The target is an ImmA/IrrE family metallo-endopeptidase from Alphaproteobacteria.

Target sequence: MARAEFARVSLRERQSIEPYLKQKPVPLGRIAQALGLQVLVSSLPAGVSGKIEKTGDNFTIRLNRNESRERQRFTLAHEIAHFLLHKDILQRTGEIEDTVLYRSGQPQRIEFEANRLAADLIMPDEGIESDLRRLQTRFTEEAFDAVASEWQVSKAALEIKLGPVYS

Starting binder sequence: SKEDKRRVQQITGEMLDLAMKKFAAGDPKRLKFMVRIVNDAMKVFKGKITLEQFLELMKQVKADIEREAAASQ

Predicted structure:
Amino acid sequence: MARAEFARVSLRERQSIEPYLKQKPVPLGRIAQALGLQVLVSSLPAGVSGKIEKTGDNFTIRLNRNESRERQRFTLAHEIAHFLLHKDILQRTGEIEDTVLYRSGQPQRIEFEANRLAADLIMPDEGIESDLRRLQTRFTEEAFDAVASEWQVSKAALEIKLGPVYS
Amino acid sequence: SKEDKRRVQQITGEMLDLAMKKFAAGDPKRLKFMVRIVNDAMKVFKGKITLEQFLELMKQVKADIEREAAASQ
């Protein structure tokens, strides 16, 4: 399936991350490392799931220590997506976090873009297709739950990945 | 019912097989149709639509697969 946001990622970065997208679950920490990103679990204000910020010549992703592993995993994918798609904003402002930008309308677009790419990073199309092929005549509600567990995502995240794709 | 769920499961498998036969691995249309099929099957499992409604949706999916496969020459 063609992914508009993924096509915007530079060739060098796509080549760096694509081998990891063949693994199940996707090793987001290794992707971050391959991209030169530092990842820290920190105390963040209530309502802030994570952020990405410039730290010297590097970028640091901070995840909220008070969130579940599945939520931290999706947040990590989301911040990696900001790094891949929104470098101009990161260079100009030094950071992106979700609470700063909702008043102008443009930040809603960049968060939507980051969420779309995050879903493709944590639940890659090739792996999802392989799961559906494997299940075929054994597709049940229980099998769906097992797929979500295997990717280490919530059922809600998997429903989103599988539900709105064709609209 | 349990029998309806088994029939949905069987039909879902047949429809996924059709999508895989009509589109090559890596073709965006293949996963697009596979996701559409699975999403509709989950609606039956969750009690949101009936088996009869699912069968009507699968007739339309099959027609759309055939049309788009022919257009991909």

All structures and binding changes described here were computed by prediction, not measured.

## Step 1: L31, R36 and V38

The starting binder, as first parent, received L31->F, R36->Y and V38->L. L31 had rested on target D125 and E129, V38 on target L132 and F139, while R36 had no regular partner. The edits were predicted to diminish binding sharply and were dropped. No reliable complex emerged, leaving the cause unclear.

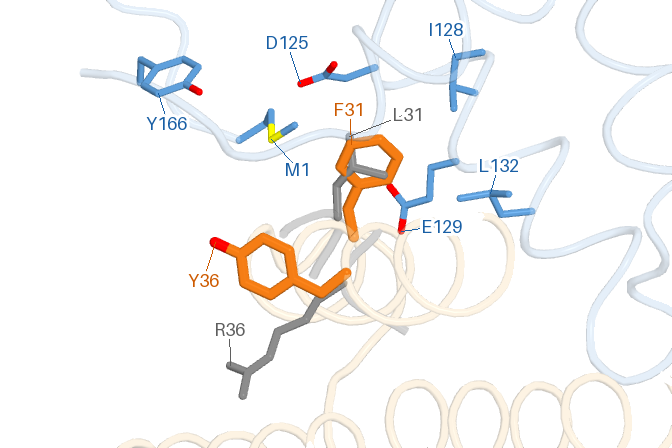
L31->F and R36->Y near target D125, E129 and L132, with old side chains gray, new ones orange and target residues blue. Here and below, any dashes link polar atoms that lie close in one sampled model; the description keeps to bonds found in a majority of the models.

## Step 2: P28, V35 and A41

P28->V, V35->D and A41->M all fell in binder helix 2. V35 had touched target L162 and A41 target F139; P28 had no steady contact. This variant was predicted to bind much more weakly and could not be placed with confidence. Burying aspartate against a leucine may have been costly.

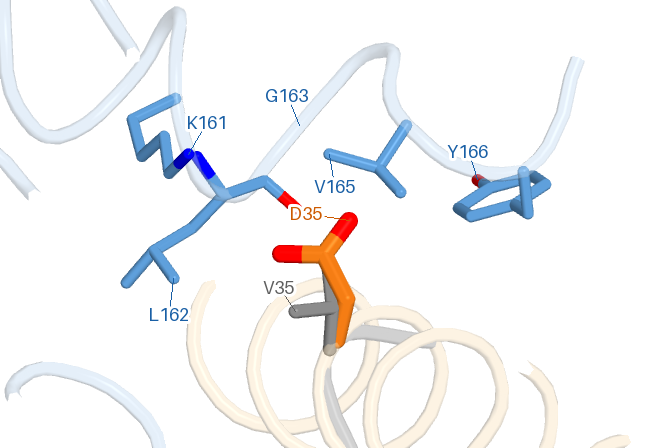
V35->D near target L162, overlaid on the parent's pose.

## Step 3: G13, M34 and N39

G13->N and N39->Q changed residues that only grazed the target, at Q136/T137 and L162/G163 respectively, while M34->E replaced a side chain lying against target E129 and L132. Predicted binding fell steeply, with no dependable pose. The new glutamate plausibly removed nonpolar contact and repelled E129.

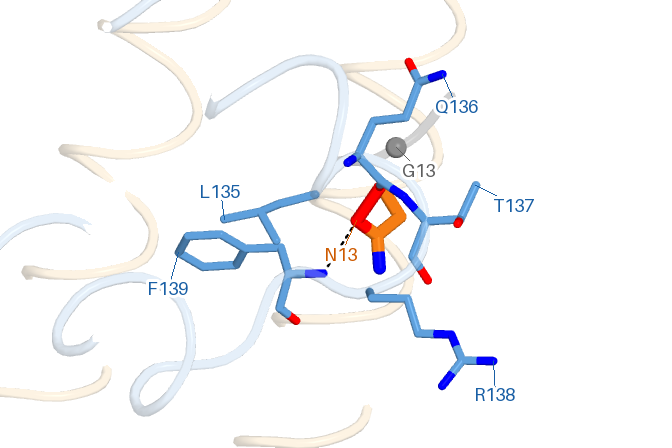
G13->N near target Q136 and T137.

## Step 4: D27, L31 and V35

D27->E altered a binder loop residue with no lasting contact, L31->E the leucine on target D125 and E129, and V35->I the valine on target L162. The set was predicted to diminish binding greatly. The binder's position was uncertain, but adding a carboxylate beside two target acids was the likeliest problem.

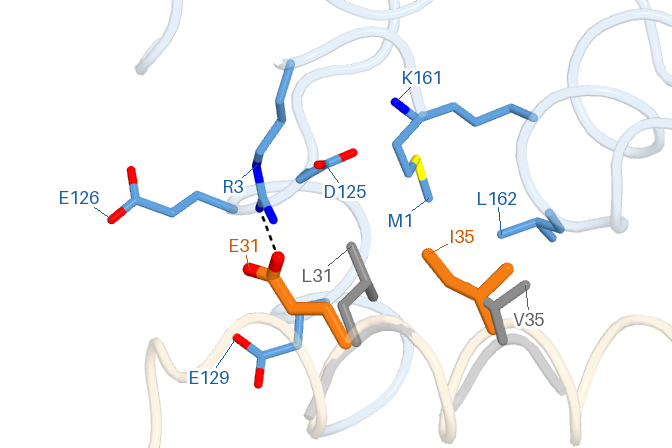
L31->E and V35->I near target D125, E129 and L162.

## Step 5: M20, V35 and V38

M20->I replaced the helix 1 residue against target R133 and Q136. With it came V35->I, facing target L162, and V38->F, facing target L132 and F139. Predicted binding was essentially unchanged, so the parent stayed. In a shifted pose, I20 kept only R133, I35 held L162 and F38 additionally reached target L135. Binder M42 left target F144, so gains and losses may have cancelled.

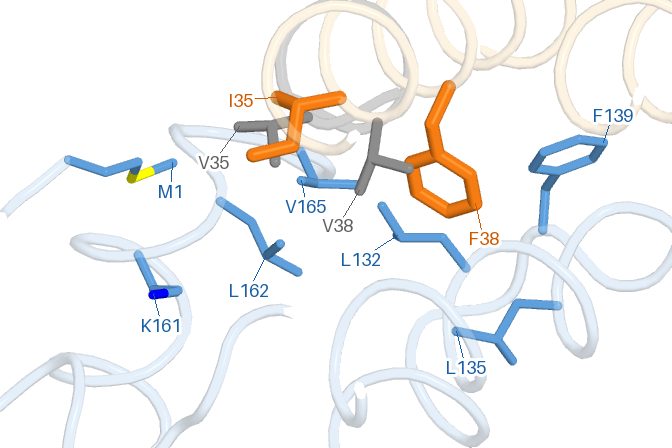
V38->F and V35->I near target L132, L135, F139 and L162.

## Step 6: Q9, T12 and P28

The edits were Q9->T, T12->M and P28->W. Q9 had hydrogen-bonded to the target's T137 backbone and touched R138 and F139; T12 also touched F139, and P28 had no steady partner. The variant was predicted to bind more weakly and was set aside. M12 retained F139 and W28 reached target R3, but T9 merely brushed F139. Threonine was probably too short to keep the hydrogen bond.

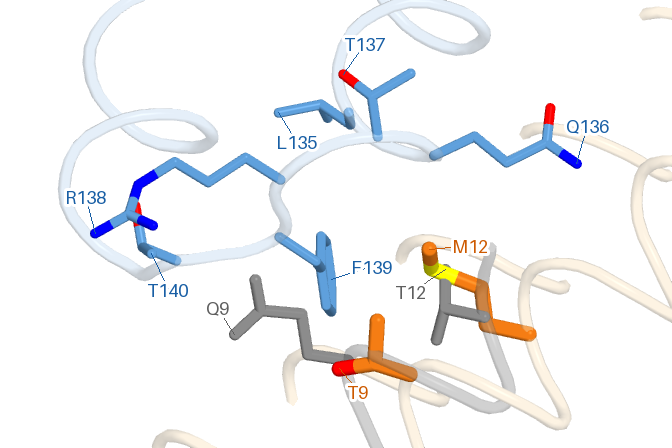
Q9->T and T12->M near target T137, R138 and F139.

## Step 7: D27, V38 and F45

D27->I, at a loop position without regular contacts, accompanied V38->E and F45->V. V38 had leaned on target L132 and F139, and F45 on target F139, T140 and E141. The edits were predicted to leave binding about level and were not kept. The binder shifted: E38 kept both neighbours and added target Q136, V45 met target T137, and I27 stayed free. Repositioning may have accommodated the new charge.

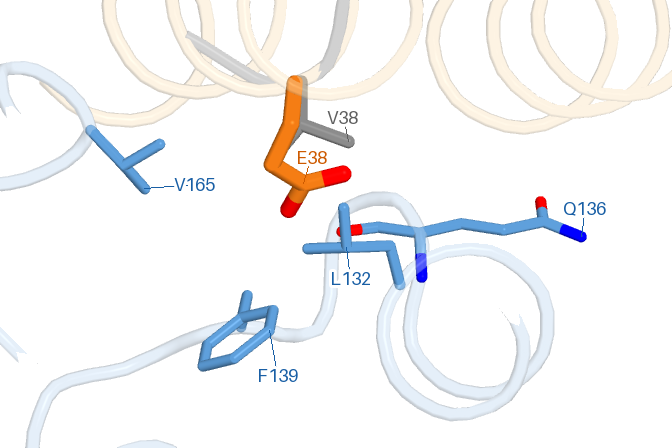
V38->E near target L132, Q136 and F139, with the parent overlaid on the new pose.

## Step 8: Q10, M20 and A24

Of Q10->E, M20->E and A24->P, only the second changed an interface residue, the methionine against target R133 and Q136. Together they were predicted to boost binding, and the variant became the parent. The pose moved, and binder E20 and D17 both formed salt bridges with R133, while binder L31 gained target I128. Charge pairing probably helped, although E10 and P24, still without steady contacts, could have acted through the fold.

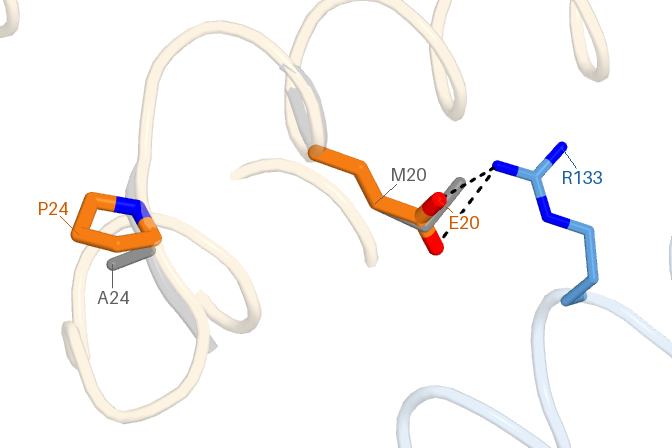
M20->E and A24->P with target R133, the earlier binder overlaid on the new pose.

## Step 9: L16, P28 and F45

The new parent received L16->A, P28->I and F45->L. In it, L16 touched target R133 and Q136, P28 target R3, and F45 target F139. Far weaker binding was predicted, without a trustworthy pose, and the edits were discarded. Trimming L16 may have left a gap, but the three effects could not be separated.

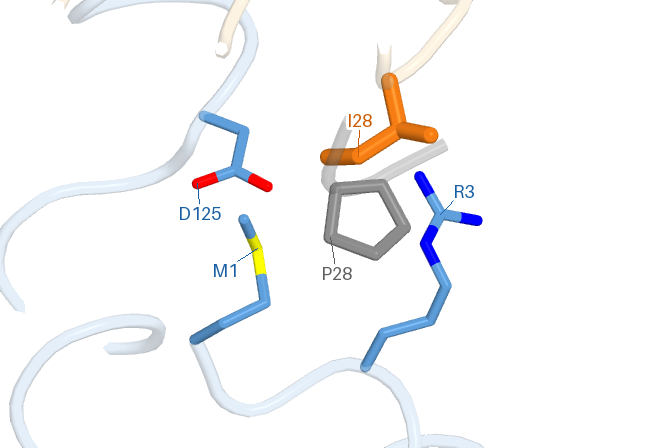
P28->I near target M1, R3 and D125.

## Step 10: D17, L31 and K46

D17->Y replaced a salt-bridge partner of target R133, L31->F the leucine on target D125, I128 and E129, and K46->R a lysine hydrogen-bonded to the backbone of target V165, Y166 and S167. Little change in binding was predicted, and the parent stood. After a shift in pose, F31 kept all its neighbours and Y17 only skimmed target Q136. R46 paired with target D145 and E159, perhaps offsetting the lost bonds.

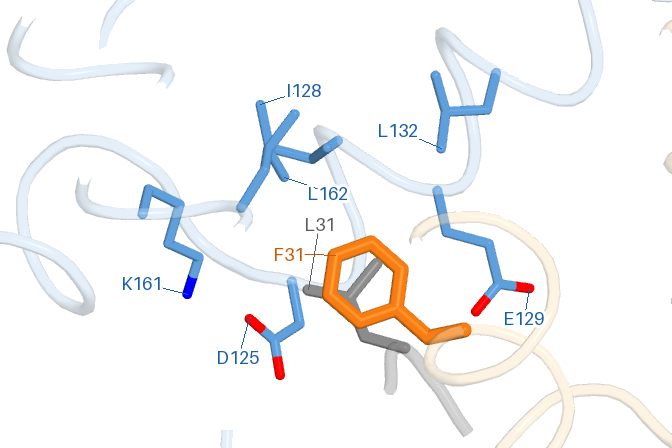
L31->F near target D125, I128 and E129.

## Step 11: T12, P28 and R30

T12->N and P28->Y changed contacts with target F139 and R3 respectively, and R30->Y replaced the arginine salt-bridged to target E129. This combination was predicted to diminish binding severely. No credible pose was found, but tyrosine's lack of positive charge offered one explanation.

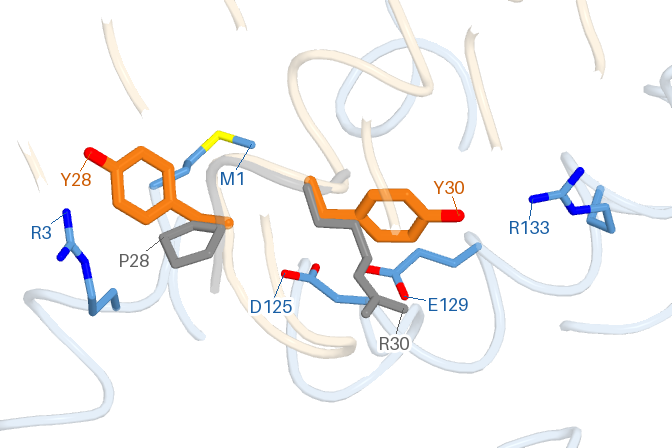
R30->Y and P28->Y near target R3 and E129, overlaid on the parent's pose.

## Step 12: P28, R30 and M42

P28->V altered the contact with target R3, R30->A the partner of target E129, and M42->Q a side chain against target F139, T140 and F144. The binder was predicted to bind far more weakly, with its placement unresolved. Both the missing charge and a polar amide between aromatic rings could have contributed.

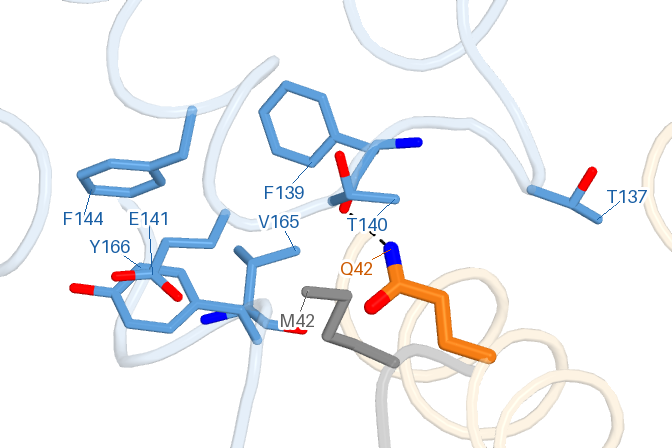
M42->Q near target F139, T140 and F144.

## Step 13: L16, K32 and V35

L16->Y was combined with K32->R and V35->I. L16 had lain on target R133 and Q136, V35 on target L162, and K32 had no consistent partner. The variant was predicted to bind more tightly and took over as parent. Y16 now covered target L132 and R133, I35 stayed on L162, and R32 made no steady contact. The ring may have suited the leucine and the arginine's long side chain, though its effect was not isolated.

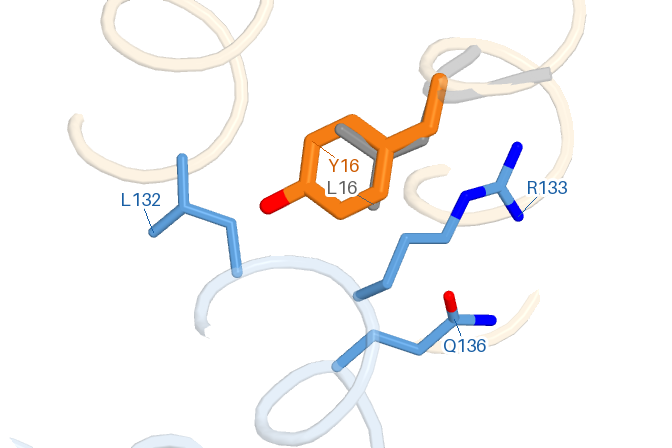
L16->Y near target L132, R133 and Q136.

## Step 14: G26, R30 and F45

G26->S changed a loop glycine whose backbone hydrogen-bonded to target R3. R30->Y and F45->W replaced the partners of target E129 and F139 respectively. A large drop in binding was predicted, and no convincing complex formed, so the parent remained. Loss of the salt bridge was again a suspect, alongside loop strain or crowding by tryptophan.

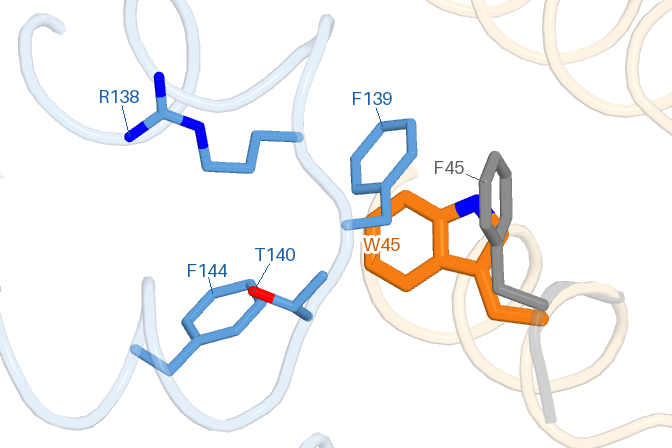
F45->W near target F139, overlaid on the parent's pose.

## Step 15: Y16, G26 and R30

Y16->M, G26->D and R30->Q changed the residues on target L132/R133, R3 and E129, in that order. They were predicted to diminish binding markedly and were not adopted. M16 kept its neighbours and added target Q136, but D26 lost the hydrogen bond and Q30 scarcely reached E129. Those two lost anchors were the probable cause.

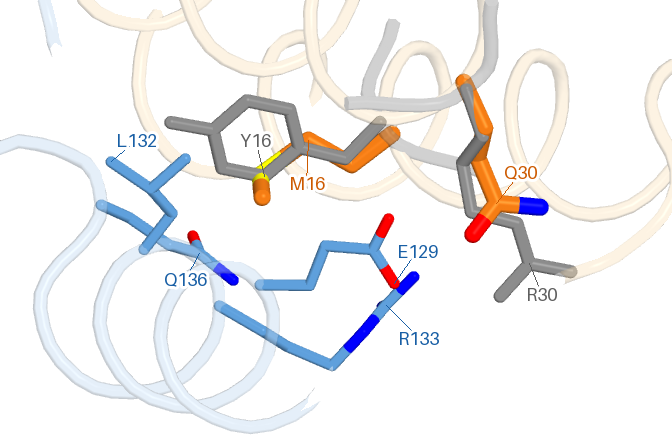
Y16->M and R30->Q near target E129, L132, R133 and Q136.

## Step 16: Q9, R30 and I35

Q9->E replaced the hydrogen-bond donor to the target's T137 backbone, R30->K the partner of target E129, and I35->H the contact with target L162. Weaker binding was predicted, so the parent was retained. K30 preserved the salt bridge, and H35 added target F139 and a hydrogen bond to the L162 backbone. However, E9 lost its hydrogen bond, and in the shifted pose binder T12 left F139 and binder V38 left target L132. These losses apparently outweighed the gains.

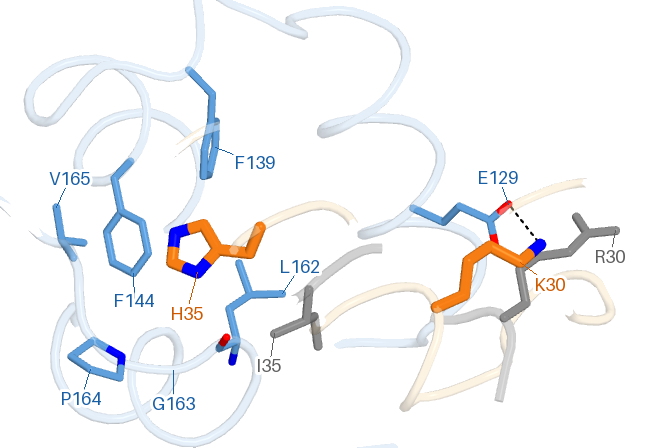
I35->H and R30->K near target E129, F139 and L162.

## The final design

The best design came from step 13 and was predicted to bind far more tightly than the start, with a confidently modelled interface. It carried Q10->E, M20->E and A24->P from step 8, plus L16->Y, K32->R and V35->I.

Final binder sequence: SKEDKRRVQEITGEMYDLAEKKFPAGDPKRLRFMIRIVNDAMKVFKGKITLEQFLELMKQVKADIEREAAASQ

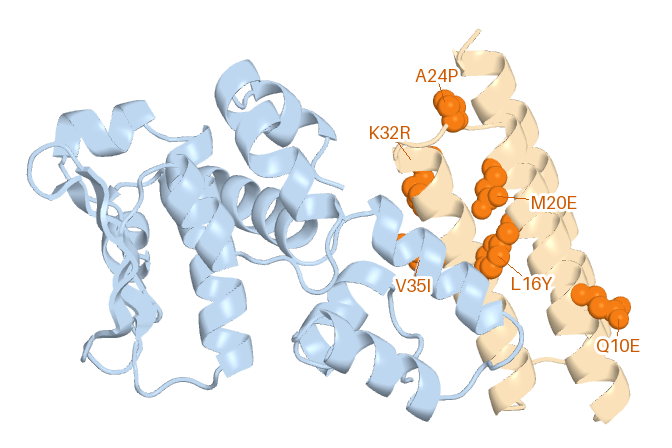
The final complex, with the target pale blue, the binder pale orange and side chains that differ from the start as orange spheres.

## What the target wants

The predictions favored a largely nonpolar binder face over target L132, F139, F144 and L162, supplied by Y16, M34, I35, V38, A41, M42 and F45, with L31 on target I128. Some latitude existed, since variants with phenylalanine at 31, phenylalanine or glutamate at 38, or valine at 45 came out level.

Beside that face, they favored complementary charges: acids at binder 17 and 20 for target R133, and arginine at binder 30 for target E129. Every variant with a neutral residue at 30 was predicted to bind far more weakly. Backbone hydrogen bonds completed the interface, linking binder Q9 to target T137, binder G26 to target R3, and binder N39, K46 and K48 to the target's L162–S167 stretch.

The predictions argued against acids at binder 31, 34 or 35, neutralizing R30, and replacing Q9, G26 or P28. Because edits always came in groups, these remained inferences about individual positions.